User: The target is ADP-ribose pyrophosphatase from Ferrovibrio.

Target sequence: MRKPVDTSRQPYPIEIVSHERVYDRHLKVDELHLRHGLFRGGMTPLISREVVGRGDAVCVMPYDPVRDEVVLAEQFRTSALLNGDRAWMTEIVAGLIEEGESLEQVALREMKEESGLEPVGPLIFVNTVYATPGFCSERYHLFCAPVDAGKAGGVHGLGEEAEDIRVFALPFADAFARWEAGEIPNPPATFALLWLALHRDKLRRNWADPRGLRP

Starting binder: GISEGIILDPNGDFWYFIVDLDTRIYYLWNLDTDPDGEPIIVDASDEDEESNYAFLRDYFRKNYAR

The predicted pose of the binder on its target:
Amino acid sequence: MRKPVDTSRQPYPIEIVSHERVYDRHLKVDELHLRHGLFRGGMTPLISREVVGRGDAVCVMPYDPVRDEVVLAEQFRTSALLNGDRAWMTEIVAGLIEEGESLEQVALREMKEESGLEPVGPLIFVNTVYATPGFCSERYHLFCAPVDAGKAGGVHGLGEEAEDIRVFALPFADAFARWEAGEIPNPPATFALLWLALHRDKLRRNWADPRGLRP
Amino acid sequence: GISEGIILDPNGDFWYFIVDLDTRIYYLWNLDTDPDGEPIIVDASDEDEESNYAFLRDYFRKNYAR
């Protein structure tokens, strides 16, 4: 059941004339007919917009502040194949939110399923961003999870869903150098690596005592 | 239910939080300035109290229905 869109807190006027689900498989496409305010004044004519969604995702960067290592995940991505890029993409742990789950529950479940890891301290919430707001309603909710990277490795995923995910740990500096070379071209991993570049020194000081991130 | 985690504020300080999801009461510790102290207790239903801790707003709104 789709909740009606509340426009009352928007800074400019919006008139939604219709809102229909026009494609409904794994991806869901809604078509809206609407008018909205213009910065130059007045309103748009009646316009049509298509919005693609499949629900939100939780993304987790498992990070070992003692070893200064990140845990990455490699899996096949059809989208990259279609662009002629390397289809086995280096990413971070991620999965869609299922009914009744909190963000923390998804983060823990996906870490276990996709990497076999459990955190050694509280999850750190980083931020929420849109995947690509020009046409997509999906958001990424990013966490950093303290882990023992020495336990990372192997192949994971749900075999009945054809999920085949190779997990490996590497020094943060090596992961960041790969990202700078264009070898990790996806938003969740980019977001996580840049965030760690800004904050890992403090994380390393605080997690030198495992209780430092928990009173 | 209880939600627990760590979040970074705009000044670069890490905060540990515990949130009672039923009452919407936050228990907060600034890990950089007073990690061993008593929690700051915030009633998130009070707009003035919530606005002082706006860095938590997006996280909690996204965990709960709007």

Model: Every structure and binding effect discussed here is predicted by computation rather than measured.

User: What does Y59F do to the binder in the first trial?

Model: It leaves predicted binding about the same. Either ring rests against target F125 from the binder's helix, suggesting that the hydroxyl is dispensable. The starting binder remains the template, the best design so far.

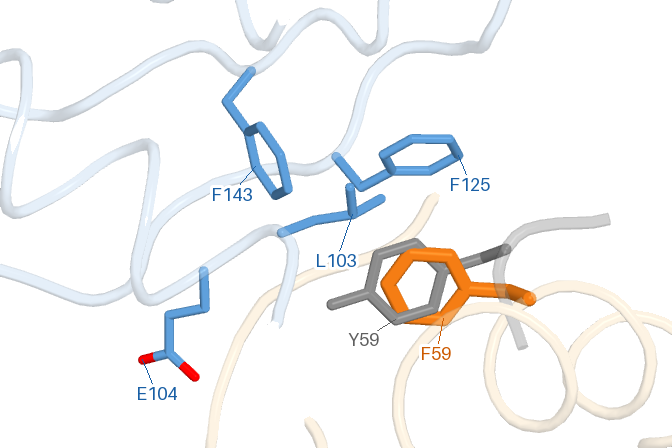
Y59F with target L103, E104, F125 and F143, showing the old side chain in gray, the new in orange and target residues in blue. Here and below, any dashes link polar atoms that lie close in one sampled model; some don't hold up in repeat predictions, and the text doesn't count them.

User: What about L8H, in the first strand?

Model: It ties with the template in silico and is not kept. Leucine only grazes target F125, W195 and H199, while histidine hydrogen-bonds to the backbone of target V126. That bond may merely repay the cost of taking a polar group out of water.

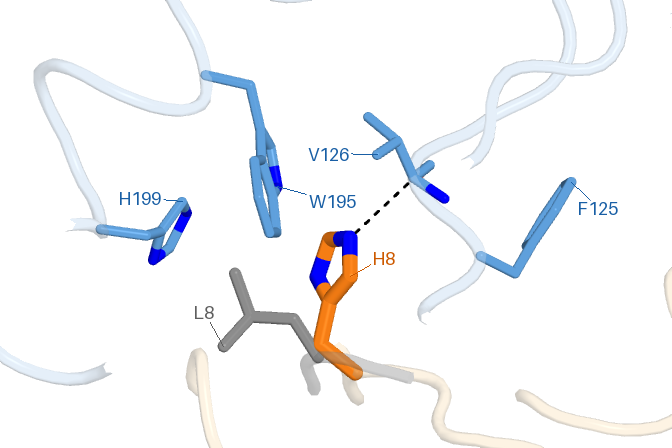
L8H with target F125, V126, W195 and H199.

User: And F60L, in the helix?

Model: This replacement is predicted to improve binding and enters the template. Neither side chain has a steady target contact, so the contacts do not explain the gain.

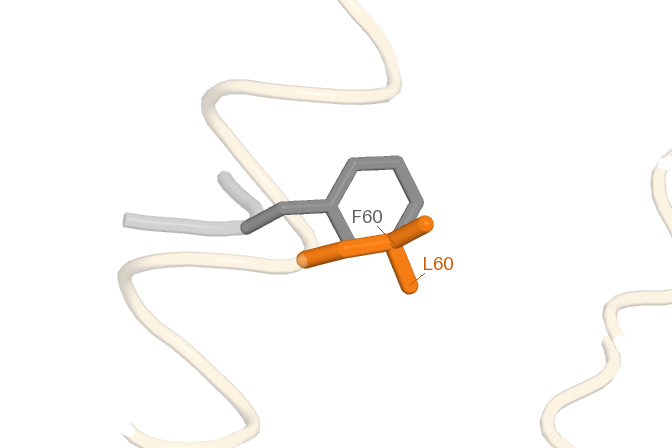
F60L, with no target residue close enough to draw.

User: How does E4N fare?

Model: Predicted binding is essentially unchanged, so E4 stays. In this template the first-strand glutamate only skims target E104, P122 and R214, and asparagine skims just E104, so there may be little to lose.

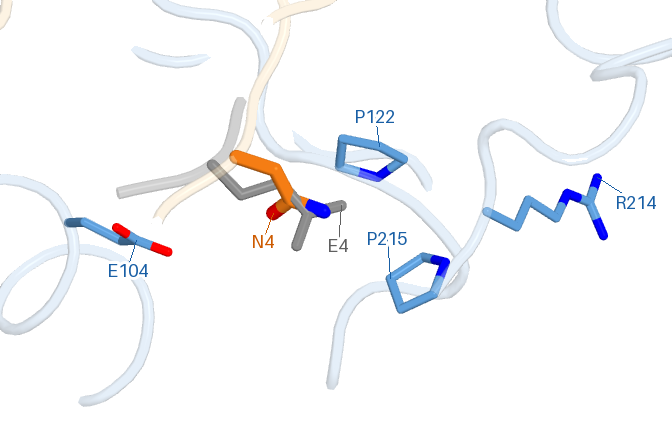
E4N with target E104, P122, R214 and P215.

User: What happens with L21E?

Model: It outperforms the template in silico and is carried forward. This loop position has no lasting target contact before or after, but the binder shifts. Its E50 gains a salt bridge to target R139, and its I6 and L31 meet target L213 and P215, while its Y59 and K62 lose packing. The benefit seems indirect.

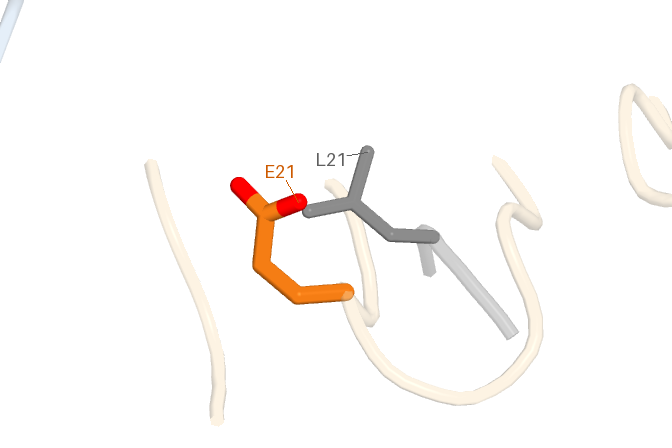
L21E, with no target residue near enough to show.

User: What does Y53L do in the helix?

Model: It is predicted to impair binding, so Y53 stays. Tyrosine covers a hydrophobic patch of target L103, F125 and F143. Leucine reaches these too, plus target E104, but may fit less well than a broad ring. The salt bridge from binder E50 to target R139 also disappears.

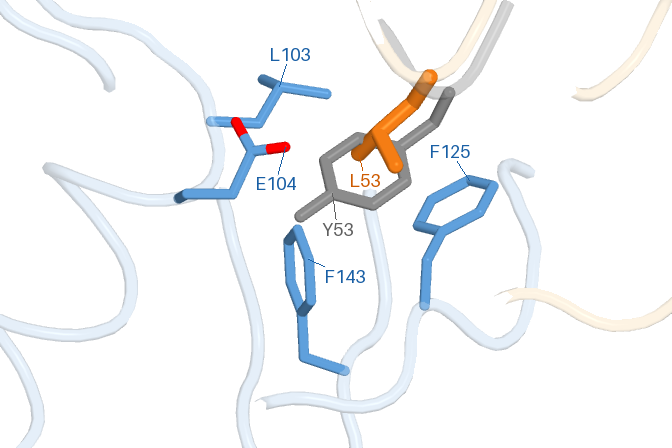
Y53L with target L103, E104, F125 and F143.

User: And E50D, in the loop before the helix?

Model: It underperforms badly in silico and is dropped. Glutamate pairs with target R139, despite the like charge of nearby target D56. Aspartate holds no steady contact, and the binder shifts. The charge is the same, but a side chain one carbon shorter probably lacks the reach.

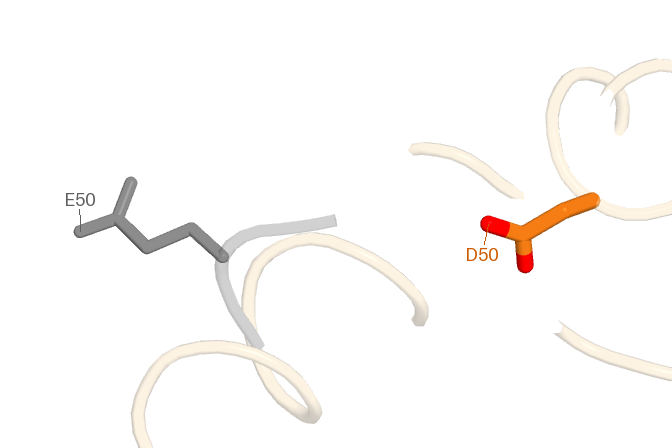
E50D, with the old binder laid onto the new pose and no target residue close enough to draw.

User: What about E50S?

Model: Serine is predicted to impair binding greatly, so E50 remains. Short and neutral, it gives up the bridge to target R139, and binder S51 and Y53 both leave target L103. Together with E50D, this suggests a need for a long acidic side chain.

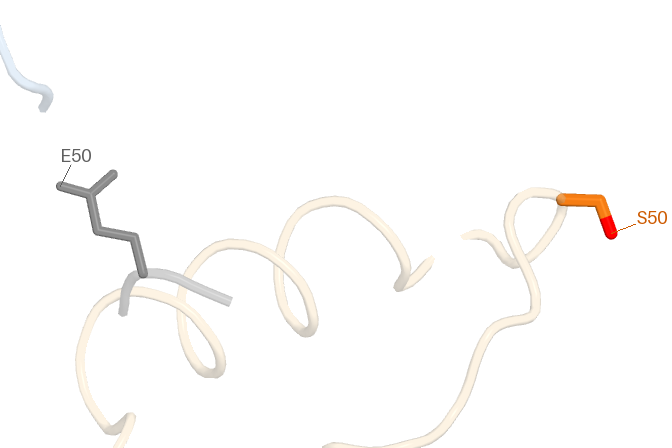
E50S, with the old binder overlaid on the new pose and no target residue in range.

User: How does the neighbouring E49Y turn out?

Model: In silico it outperforms the template and takes its place. Neither residue engages the target consistently. An influence on the loop's shape is possible, but the contacts offer no explanation.

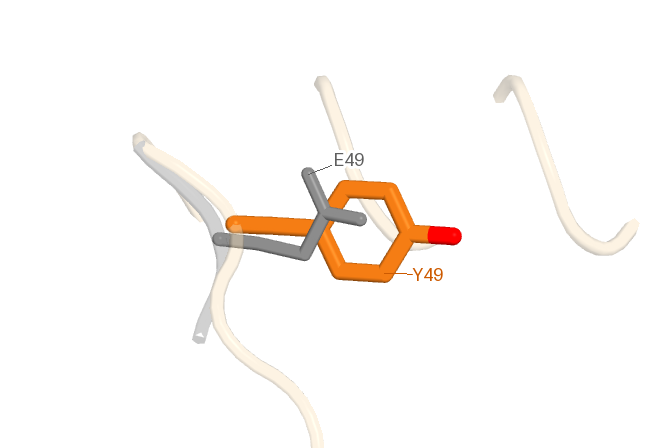
E49Y, with no target residue near enough to draw.

User: What comes of R57L, in the helix?

Model: It makes little difference to predicted binding, and R57 stays. A hydrogen bond to target N127 gives way to hydrophobic contact with target F125. Even with new contacts elsewhere, including a salt bridge from binder D13 to target K202, the trade appears even.

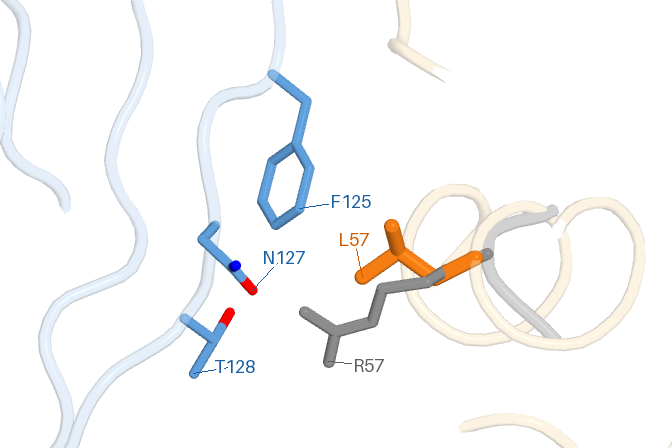
R57L with target F125, N127 and T128.

User: And Y53I?

Model: This replacement underperforms in silico and is set aside. Where tyrosine spans target L103, F125 and F143, isoleucine touches only F125. Both aliphatic residues tried here fall short, which suggests that the patch prefers an aromatic ring.

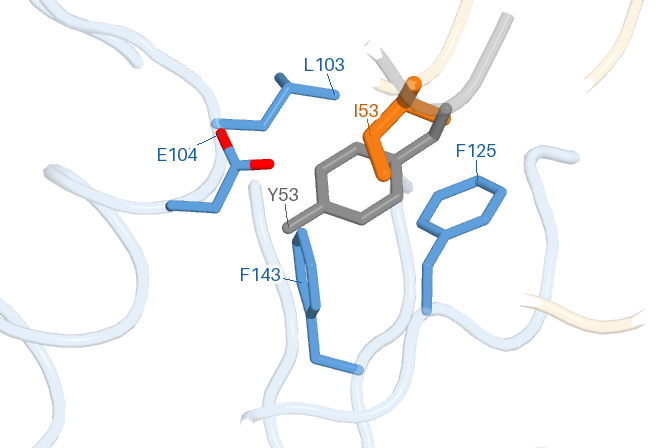
Y53I with target L103, E104, F125 and F143.

User: What does Y16E do in the second strand?

Model: It is predicted to impair binding, so the template keeps Y16. The ring lies against target P122, R214 and P215. Glutamate forms a salt bridge with R214 but loses both prolines, and binder E4 loses the bridge it now makes to that arginine. The new charge pair apparently cannot make up for the ring's packing.

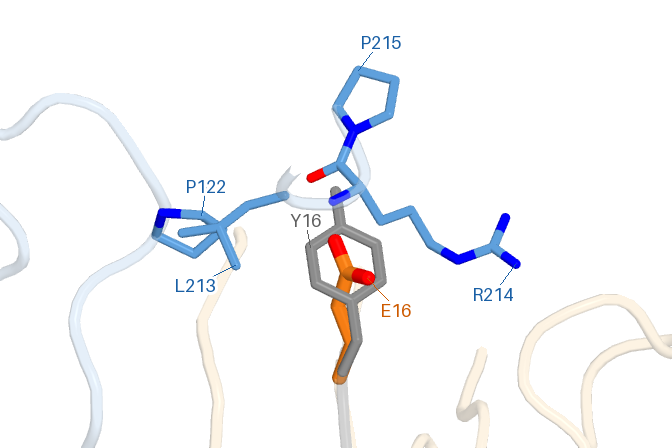
Y16E with target P122, L213, R214 and P215.

User: How about I6W, in the first strand?

Model: It underperforms by a wide margin in silico and is discarded. Isoleucine nestles among target P122, I124 and L213, while its backbone hydrogen-bonds to that of target L123 and F125. Tryptophan keeps all this and adds target N206 and W207, but binder E4 loses its bridge to target R214 and binder L31 leaves target P215. The extra bulk may displace the target's tail.

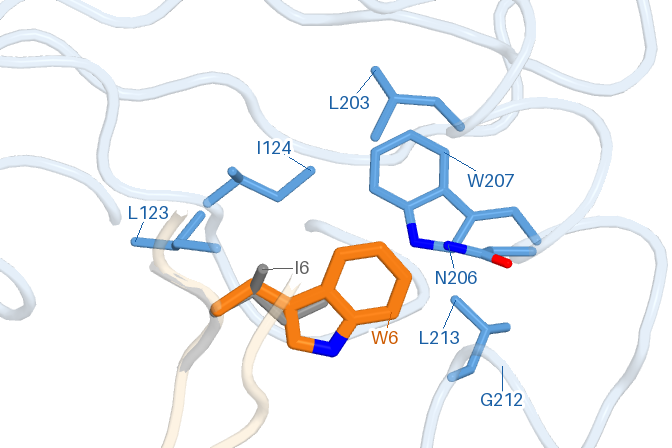
I6W with target L123, I124, N206, W207 and L213.

User: What is the result of S51T?

Model: Threonine is predicted to impair binding sharply, so S51 stays. The loop serine sits against target L103, whereas threonine finds no stable contact. Binder E50 also parts from target R139, and binder Y53 from target L103. The added methyl may not fit this loop's position.

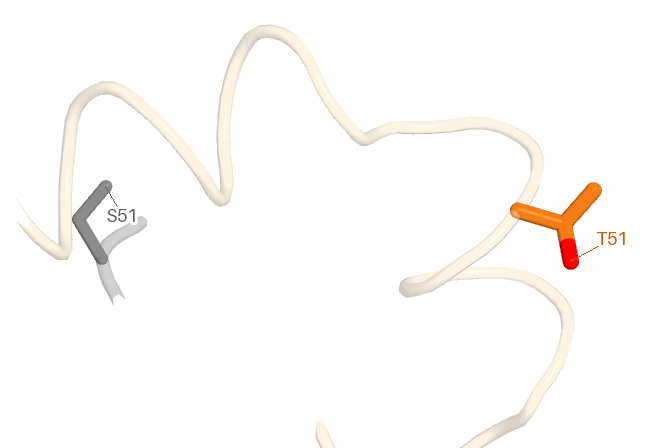
S51T, with the old binder laid onto the new pose and no target residue near enough to show.

User: And W29V, in the third strand?

Model: In silico it heavily underperforms the template, which keeps W29. Tryptophan leans on target P215, and valine, probably too short, loses that contact. Binder L31 leaves the same proline, and the loss of binder E50's bridge to target R139 suggests a wider disturbance.

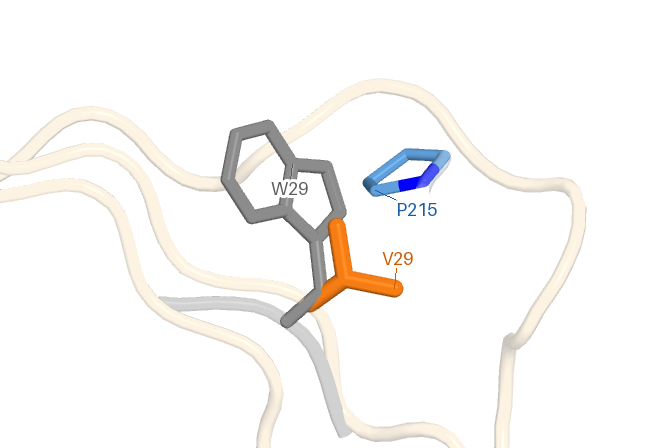
W29V with target P215.

User: Which design is best overall?

Model: The one carrying L21E, E49Y and F60L, which far outperforms the start in silico and has a confidently predicted interface.

Final binder: GISEGIILDPNGDFWYFIVDEDTRIYYLWNLDTDPDGEPIIVDASDEDYESNYAFLRDYLRKNYAR

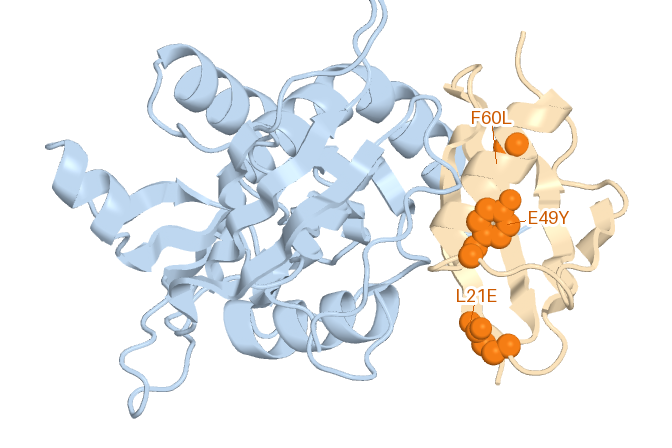
The final complex, with the target pale blue, the binder pale orange and the side chains of L21E, E49Y and F60L as orange spheres.

User: What does this target want from a binder?

Model: The predictions favor a binder strand paired with the backbone of target L123 and F125, carrying a moderately sized hydrophobic residue like I6. They favor aromatic rings at binder Y16 and W29 around target P215, and at binder Y53 over target L103, F125 and F143. In the binder's loop, they favor the long, acidic E50 for target R139 and the small S51 beside target L103.

Binder F14 also lies against target W195, K202 and L203, and binder D32 and D36 pair with target K202 and R211, though no trial tests them. Binder positions 4, 8, 57 and 59 tolerate the replacements tried, and the gains all come from positions without steady target contact, so these deserve attention too.

The predictions argue against adding bulk at binder positions 6 or 51, shortening E50, or giving up the rings at 16, 29 and 53, even when a replacement brings new contacts.